Designing a minibinder against a Brevibacillus DUF960 protein

The target was a DUF960 domain-containing protein from Brevibacillus.

Target sequence: MEARKMFSTDRYVTRGVNEVVPIELQRMLWSILEKRQVRGDQLDHLQIFELSAEWVDGEPLQKVLNRQEQPFHEEVIYVDHTENLAIGVTVWIIDSGTYSTALLPEEY

Starting binder sequence: EVEFDLSKGSETLNVLGKNLKLSFKPVGDQAVFSVDINGVSFLFFGSKGVSKDDSSKKATISEKALKIIAKLLQ

Folding the sequences together gives this model.
Amino acid sequence: MEARKMFSTDRYVTRGVNEVVPIELQRMLWSILEKRQVRGDQLDHLQIFELSAEWVDGEPLQKVLNRQEQPFHEEVIYVDHTENLAIGVTVWIIDSGTYSTALLPEEY
Amino acid sequence: EVEFDLSKGSETLNVLGKNLKLSFKPVGDQAVFSVDINGVSFLFFGSKGVSKDDSSKKATISEKALKIIAKLLQ
């Protein structure tokens, strides 16, 4: 049984993420990982979130693609009831053991 | 806004002539909806609420989320 509890430590966000990702959406990224933890998923220490919009009838809905490499996983999550969208943004969340950090790839 | 009774855990919707099971449960301060479309699972993070009329707990998504579900069925 190799799965361990991850992303449950102190959570930090960089200035870059805070400037481009609305706070409610930041909370949703952590919620995605929490749901996967409860579901029993094996989580990689690097989680990738690609933020975009799906358009329907000229209206956008926030779309989040969560992916990881080891084990391979991809999942699409739509986030309803957001007033502000983040489009064309990639966010990394890295579990460093005793803390976790949300950052932009260019901040790595 | 479209509301669902959280206590039911799921509803069957008829979308474009197909029966579709929409499952939902509370996760933290959200209601998380899931639907399987052509063997692929999709998640929609919606809201929780409480009905003023009977204090029942509600799970809520927007009409545009339902339109996305219809689009995914096509």

All structures and binding effects described here were computed, and none was measured in the laboratory.

The first mutant carried K71Y, and its predicted grip on the target loosened. In the binder's helix, K71 had formed a salt bridge with target E54 and a hydrogen bond to the backbone of target W55. Tyrosine lacks the charge for that bridge, a plausible cause of the loss, although the mutant could not be placed reliably on the target. The starting design remained the running best.

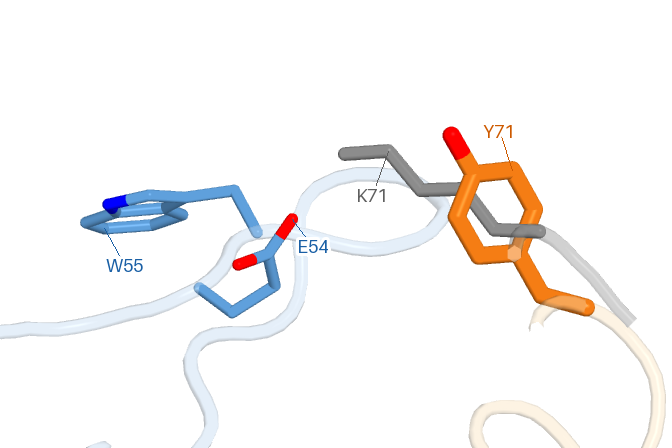
K71Y beside target E54 and W55, with the old side chain in gray, the new one in orange and target residues in blue. In every panel, a dashed line is a polar contact in that particular model; the discussion ignores those that don't recur across predictions.

With Q30F and I68L, the binder was predicted to grip the target about as well as before. On binder strand 4, Q30 had touched target M28, and phenylalanine also reached R27 and S31. In the helix, L68 stayed against target E54, V56 and Y78 but lost L61, while hydrogen bonds to target H81 rearranged. Gains and losses may have cancelled, and neither replacement was kept.

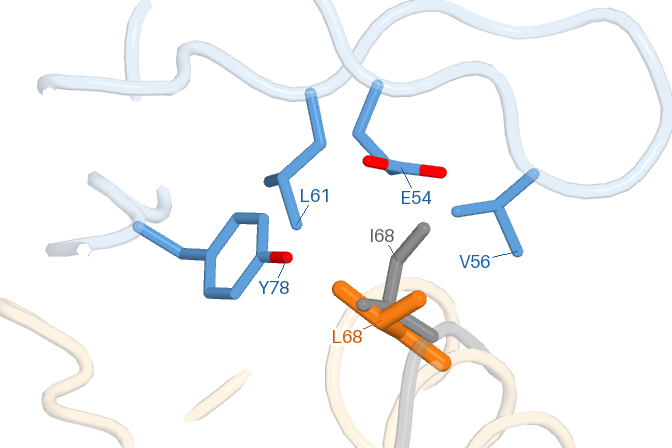
I68L with target E54, V56, L61 and Y78.

The K64D mutant was expected to bind far less tightly than the running best. K64, in the binder's helix, had rested against target E59 and hydrogen-bonded to the backbone of target P60. No dependable binding arrangement emerged with aspartate, whose short, negative side chain would probably lose that bond and repel E59.

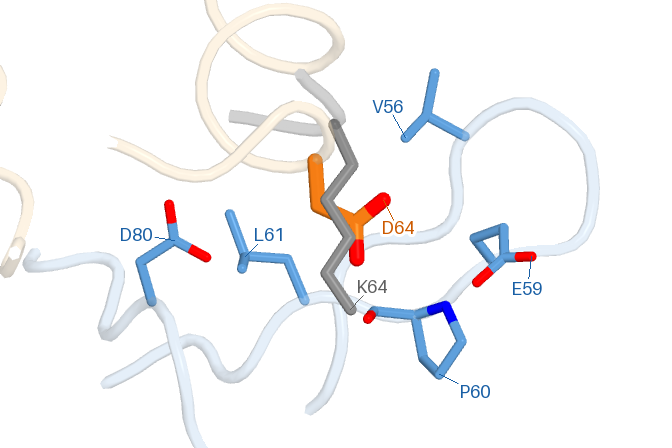
K64D laid onto the earlier design's pose, with target V56, E59, P60, L61 and D80.

Against the running best, K25E likely won on predicted binding. On binder strand 3, K25 had put a positive charge close to target K35, and glutamate turned that apparent repulsion into a salt bridge. Binder L43 also gained a backbone hydrogen bond with target V76, though binder E1 lost its hold on target H81 and binder F44 left target L61. K25E was carried forward.

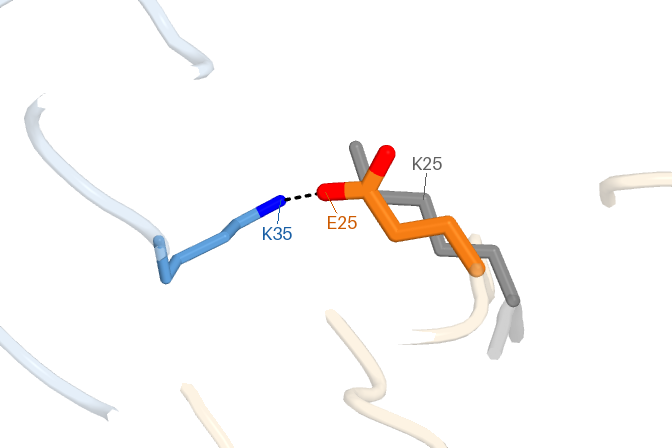
K25E next to target K35.

For L43M, predicted affinity went down. L43 lay on binder strand 5, which paired with a target strand through backbone hydrogen bonds. Methionine touched the same target residues, K35, E75 and I77, but the backbone bond to target V76 disappeared, as did the contact of binder K64 with target E59. Branched leucine may have steadied the pairing better than flexible methionine.

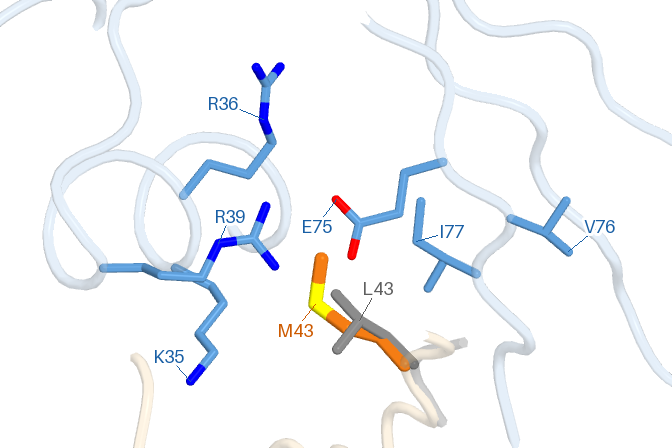
L43M among target K35, R36, R39, E75, V76 and I77.

With Q30F alone, the prediction was that the binder might well bind just as before. The ring kept the contact with target M28 and added S31 on the same helix. That extra coverage apparently counted for little, and the running best kept Q30.

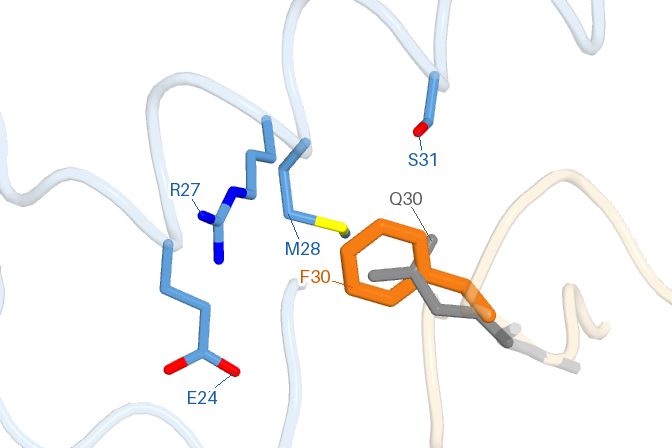
Q30F with target E24, R27, M28 and S31.

The modelled grip of the G46D mutant loosened. G46, on binder strand 5, had only grazed target D80 and H81. Aspartate lay against H81, and binder S47 gained hydrogen bonds to both residues, but binder L43 lost its backbone bond with target V76. Adding a side chain here may have strained the strand pairing.

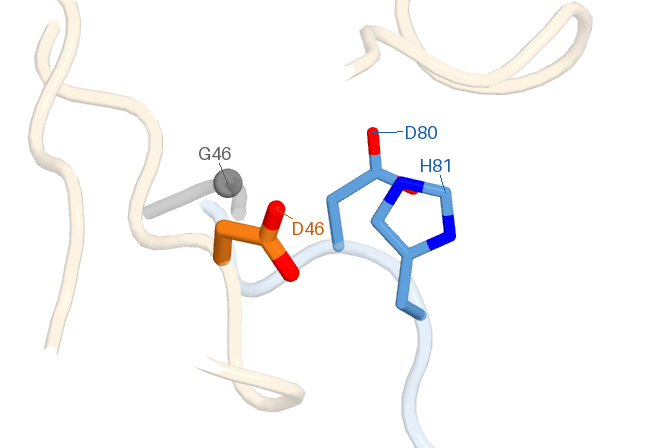
G46D beside target D80 and H81.

With S62Y and L72I, the binder was predicted to grip the target far worse. S62, in a binder loop, had hydrogen-bonded to target D80 through both backbone and side chain, whereas L72 in the helix had only brushed target Y78. The mutant's position on the target was uncertain. A bulky tyrosine could have disrupted the bonds to D80, but neither replacement was tested alone.

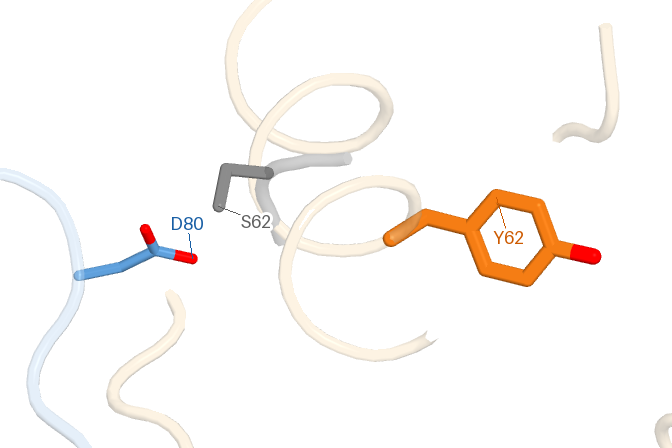
S62Y laid onto the earlier design's pose, with target D80.

The K48I mutant was expected to bind more tightly than the running best. Neither lysine nor isoleucine at this position on binder strand 5 made a lasting target contact, so the contacts did not explain the gain. Isoleucine favors strands and may have stabilized the binder's own sheet. K48I joined K25E in the running best.

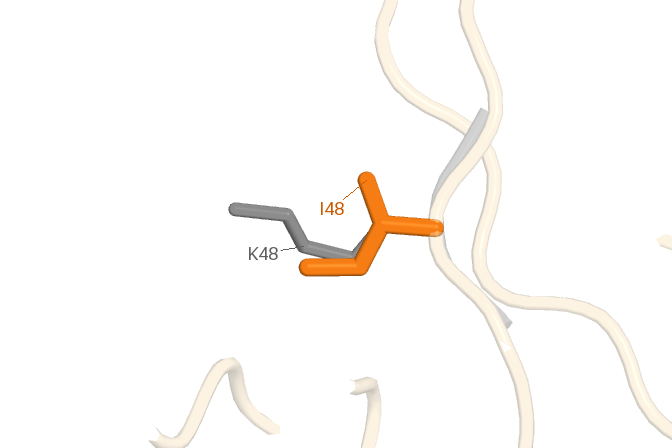
K48I, with no target residue close enough to be drawn.

Against that running best, F42V likely tied on predicted binding. On binder strand 5, phenylalanine had leaned on target V76, and valine touched target Y78 instead. Binder S47 lost a hydrogen bond to target H81. One hydrophobic contact seemed to substitute for another, and F42 stayed.

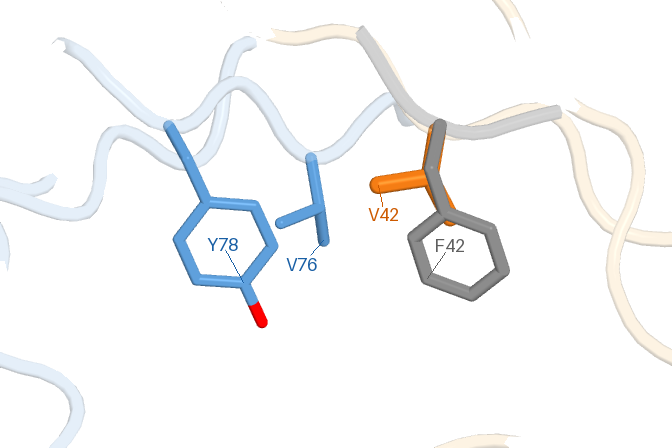
F42V with target V76 and Y78.

Computed affinity fell sharply for K64E. The binder's lysine had lain against target V56 and E59 while bonding to the P60 backbone, and the glutamate mutant gave no trustworthy placement. Since the longer acid fared as badly as aspartate, negative charge near target E59 looked like a shared problem.

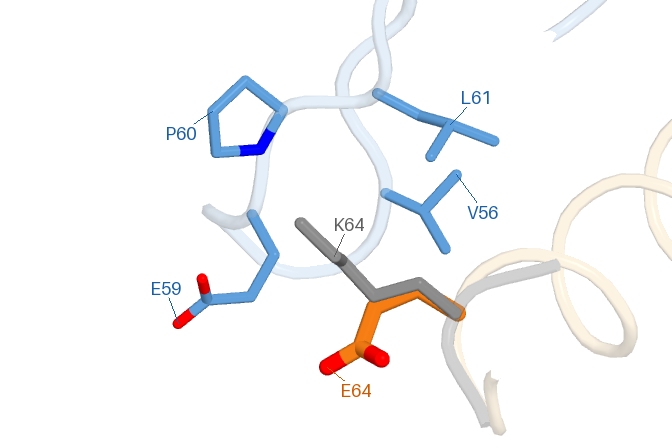
K64E with target V56, E59, P60 and L61.

With K64M, the modelling suggested that the binder might well bind far less avidly. Methionine touched target E59, P60 and L61 but gave up the V56 contact and the hydrogen bond to P60. Binder L43 also left target K35, and binder S47 lost its bond to target H81. Losing lysine's charged tip may have been costly in this design even without introducing an acid.

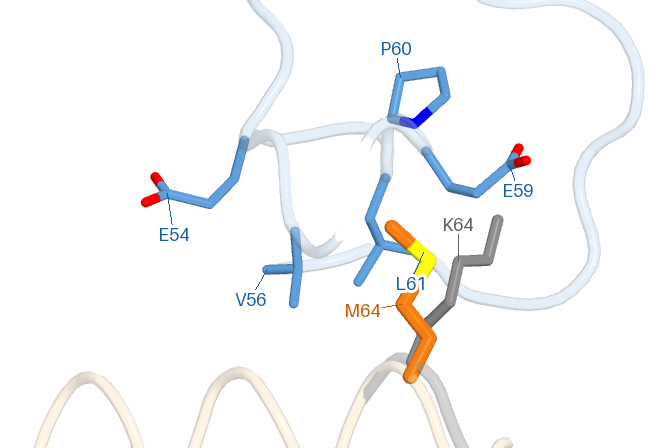
K64M with target E54, V56, E59, P60 and L61.

The predicted grip of the mutant combining V27I and Q30F tightened. On binder strand 3, I27 kept valine's contacts with target E34 and K35 and added S31. F30 extended from target M28 to R27 and S31, and binder D29 gained a salt bridge with target R27, although binder S47 and K64 lost contacts with target H81 and E59, respectively. The larger side chains probably covered the target helix more fully. Q30F alone had tied earlier, but V27I was never isolated, so the gain could have come from V27I or from the combination. Both were carried forward.

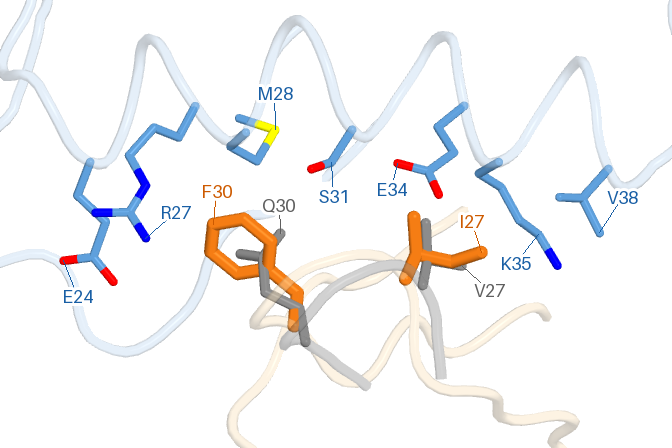
V27I and Q30F with target E24, R27, M28, S31, E34, K35 and V38.

With F45M, the binder's modelled grip was about the same. On binder strand 5, methionine matched phenylalanine's contacts with target M28, S31, I32, I77 and V79 and kept the backbone bonds to target Y78 and D80. This mostly hydrophobic patch seemed to accept a large nonpolar side chain with or without a ring. F45 was retained.

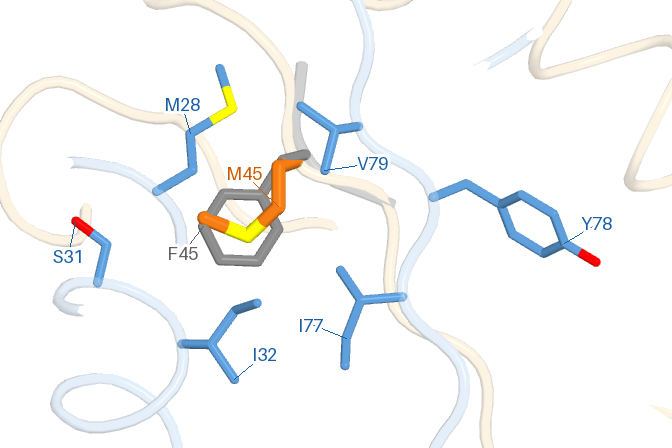
F45M among target M28, S31, I32, I77, Y78 and V79.

The G46A mutant was expected to bind far less tightly than the running best. Alanine made only glancing contact with target D80 and H81, much as glycine had with D80. Elsewhere, binder T60 gained a hydrogen bond to target H81, but binder S34 and S41 lost theirs to target K35 and E75, and binder F42 left target V76. As with aspartate, contacts farther along the strand suffered, suggesting that glycine allowed a backbone shape the pairing needed. The contacts did not make clear why the smaller alanine cost more.

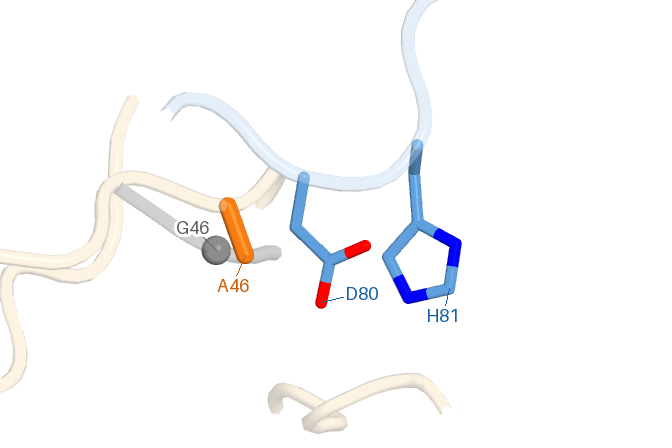
G46A beside target D80 and H81.

Against the running best, I61F was a likely tie in predicted binding. On binder strand 6, both side chains merely skimmed target D80 and H81, so the ring apparently had little to press against. Contacts shifted around binder S34, S47 and K64 without a net benefit, and I61 stayed.

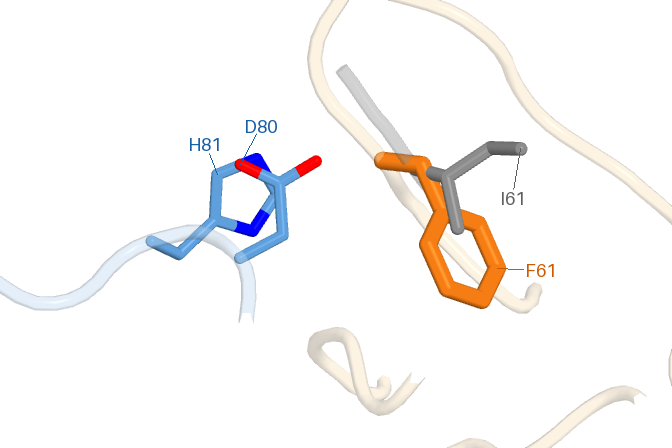
I61F near target D80 and H81.

For E1L with K64L, predicted affinity was flat. At the binder's N-terminus, E1 had scarcely reached target H81, and L1 made no stable contact. L64 lost the salt bridge with target E59 and the bond to P60, but lay against target V56, E59 and L61. Unlike methionine, it kept the V56 contact, which may have helped offset the polar losses. E1L and the changed running best clouded that comparison, and neither replacement was kept.

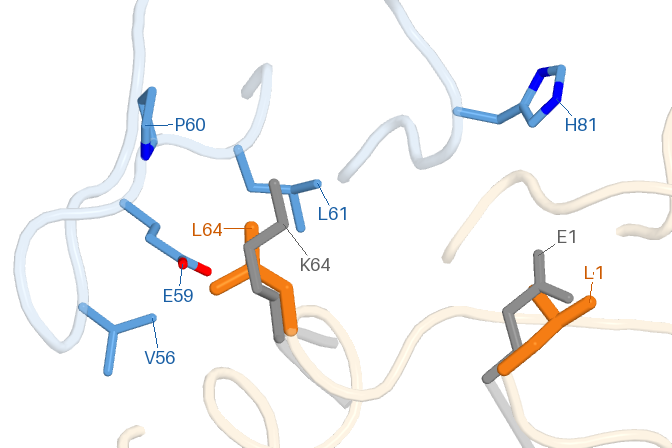
K64L and E1L with target V56, E59, P60, L61 and H81.

With K57L, the binder might well bind just as before, according to the prediction. Neither residue at this position on binder strand 6 engaged the target consistently. Binder K64 lost its salt bridge with target E59 at no evident cost, and the running best was unchanged.

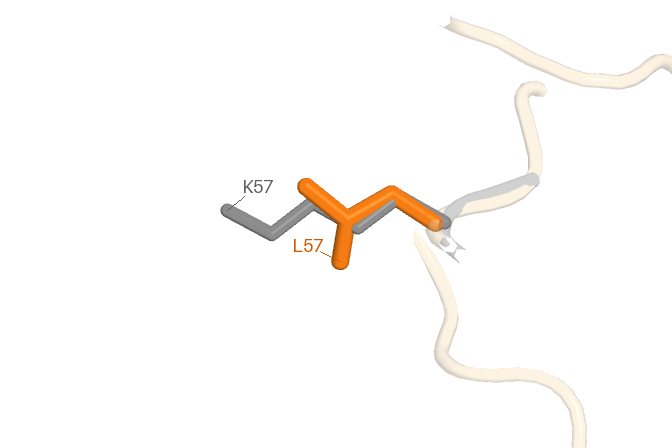
K57L, with no target residue near enough to be drawn.

The computed grip of the S47N mutant neither tightened nor loosened. On binder strand 5, serine had only lightly touched target H81, whereas asparagine rested against it and formed a hydrogen bond. Such a bond may do little more than replace one to water, and S47N was not kept.

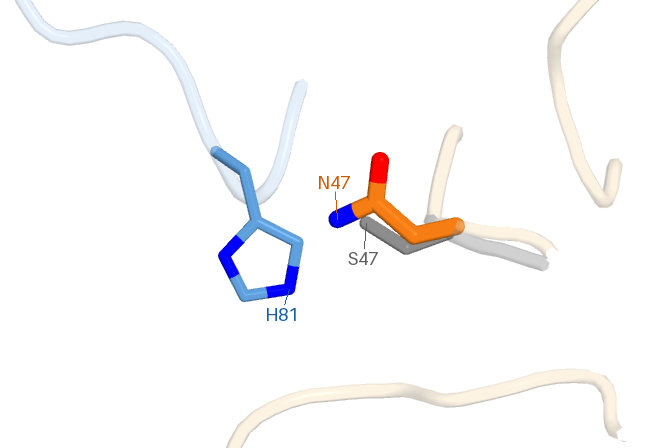
S47N next to target H81.

The best design overall carried K25E, V27I, Q30F and K48I. It was predicted to bind far better than the starting design, and its interface was modelled with confidence.

Final binder sequence: EVEFDLSKGSETLNVLGKNLKLSFEPIGDFAVFSVDINGVSFLFFGSIGVSKDDSSKKATISEKALKIIAKLLQ

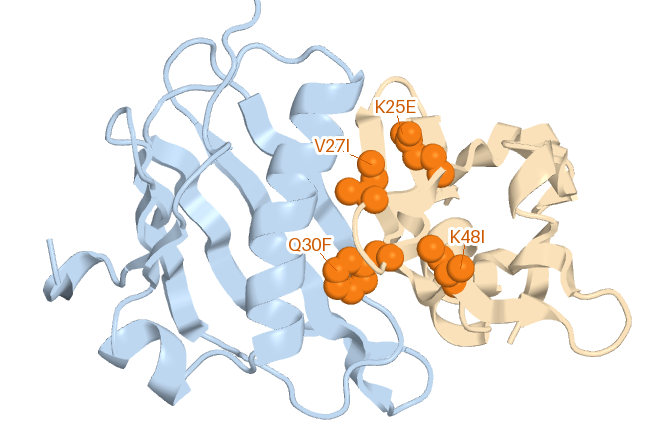
The whole final complex, with the target in pale blue, the binder in pale orange and side chains that differ from the start as orange spheres.

For this target, the predictions favored a binder strand paired backbone to backbone with target V76, Y78 and D80. Along that strand, they preferred leucine to methionine at binder position 43, accepted phenylalanine or methionine in the hydrophobic patch at 45, and favored glycine at 46 and isoleucine at 48, the latter without direct contact. Facing the target helix, they favored an acid at binder position 25 to meet target K35, with I27 and F30 together covering the stretch from target R27 to K35.

On the target's acidic side, the favored design kept binder S62 bonded to target D80, and binder K64, K67 and K71 paired with target E59, D57 and E54, respectively, though K67 was never varied. The predictions argued against lysine facing target K35, alanine or aspartate at binder position 46, tyrosine at 71, and S62Y combined with L72I. They strongly disfavored an acid or methionine at binder position 64, although leucine was tolerated there alongside E1L. Extra contacts with target H81 brought no predicted benefit.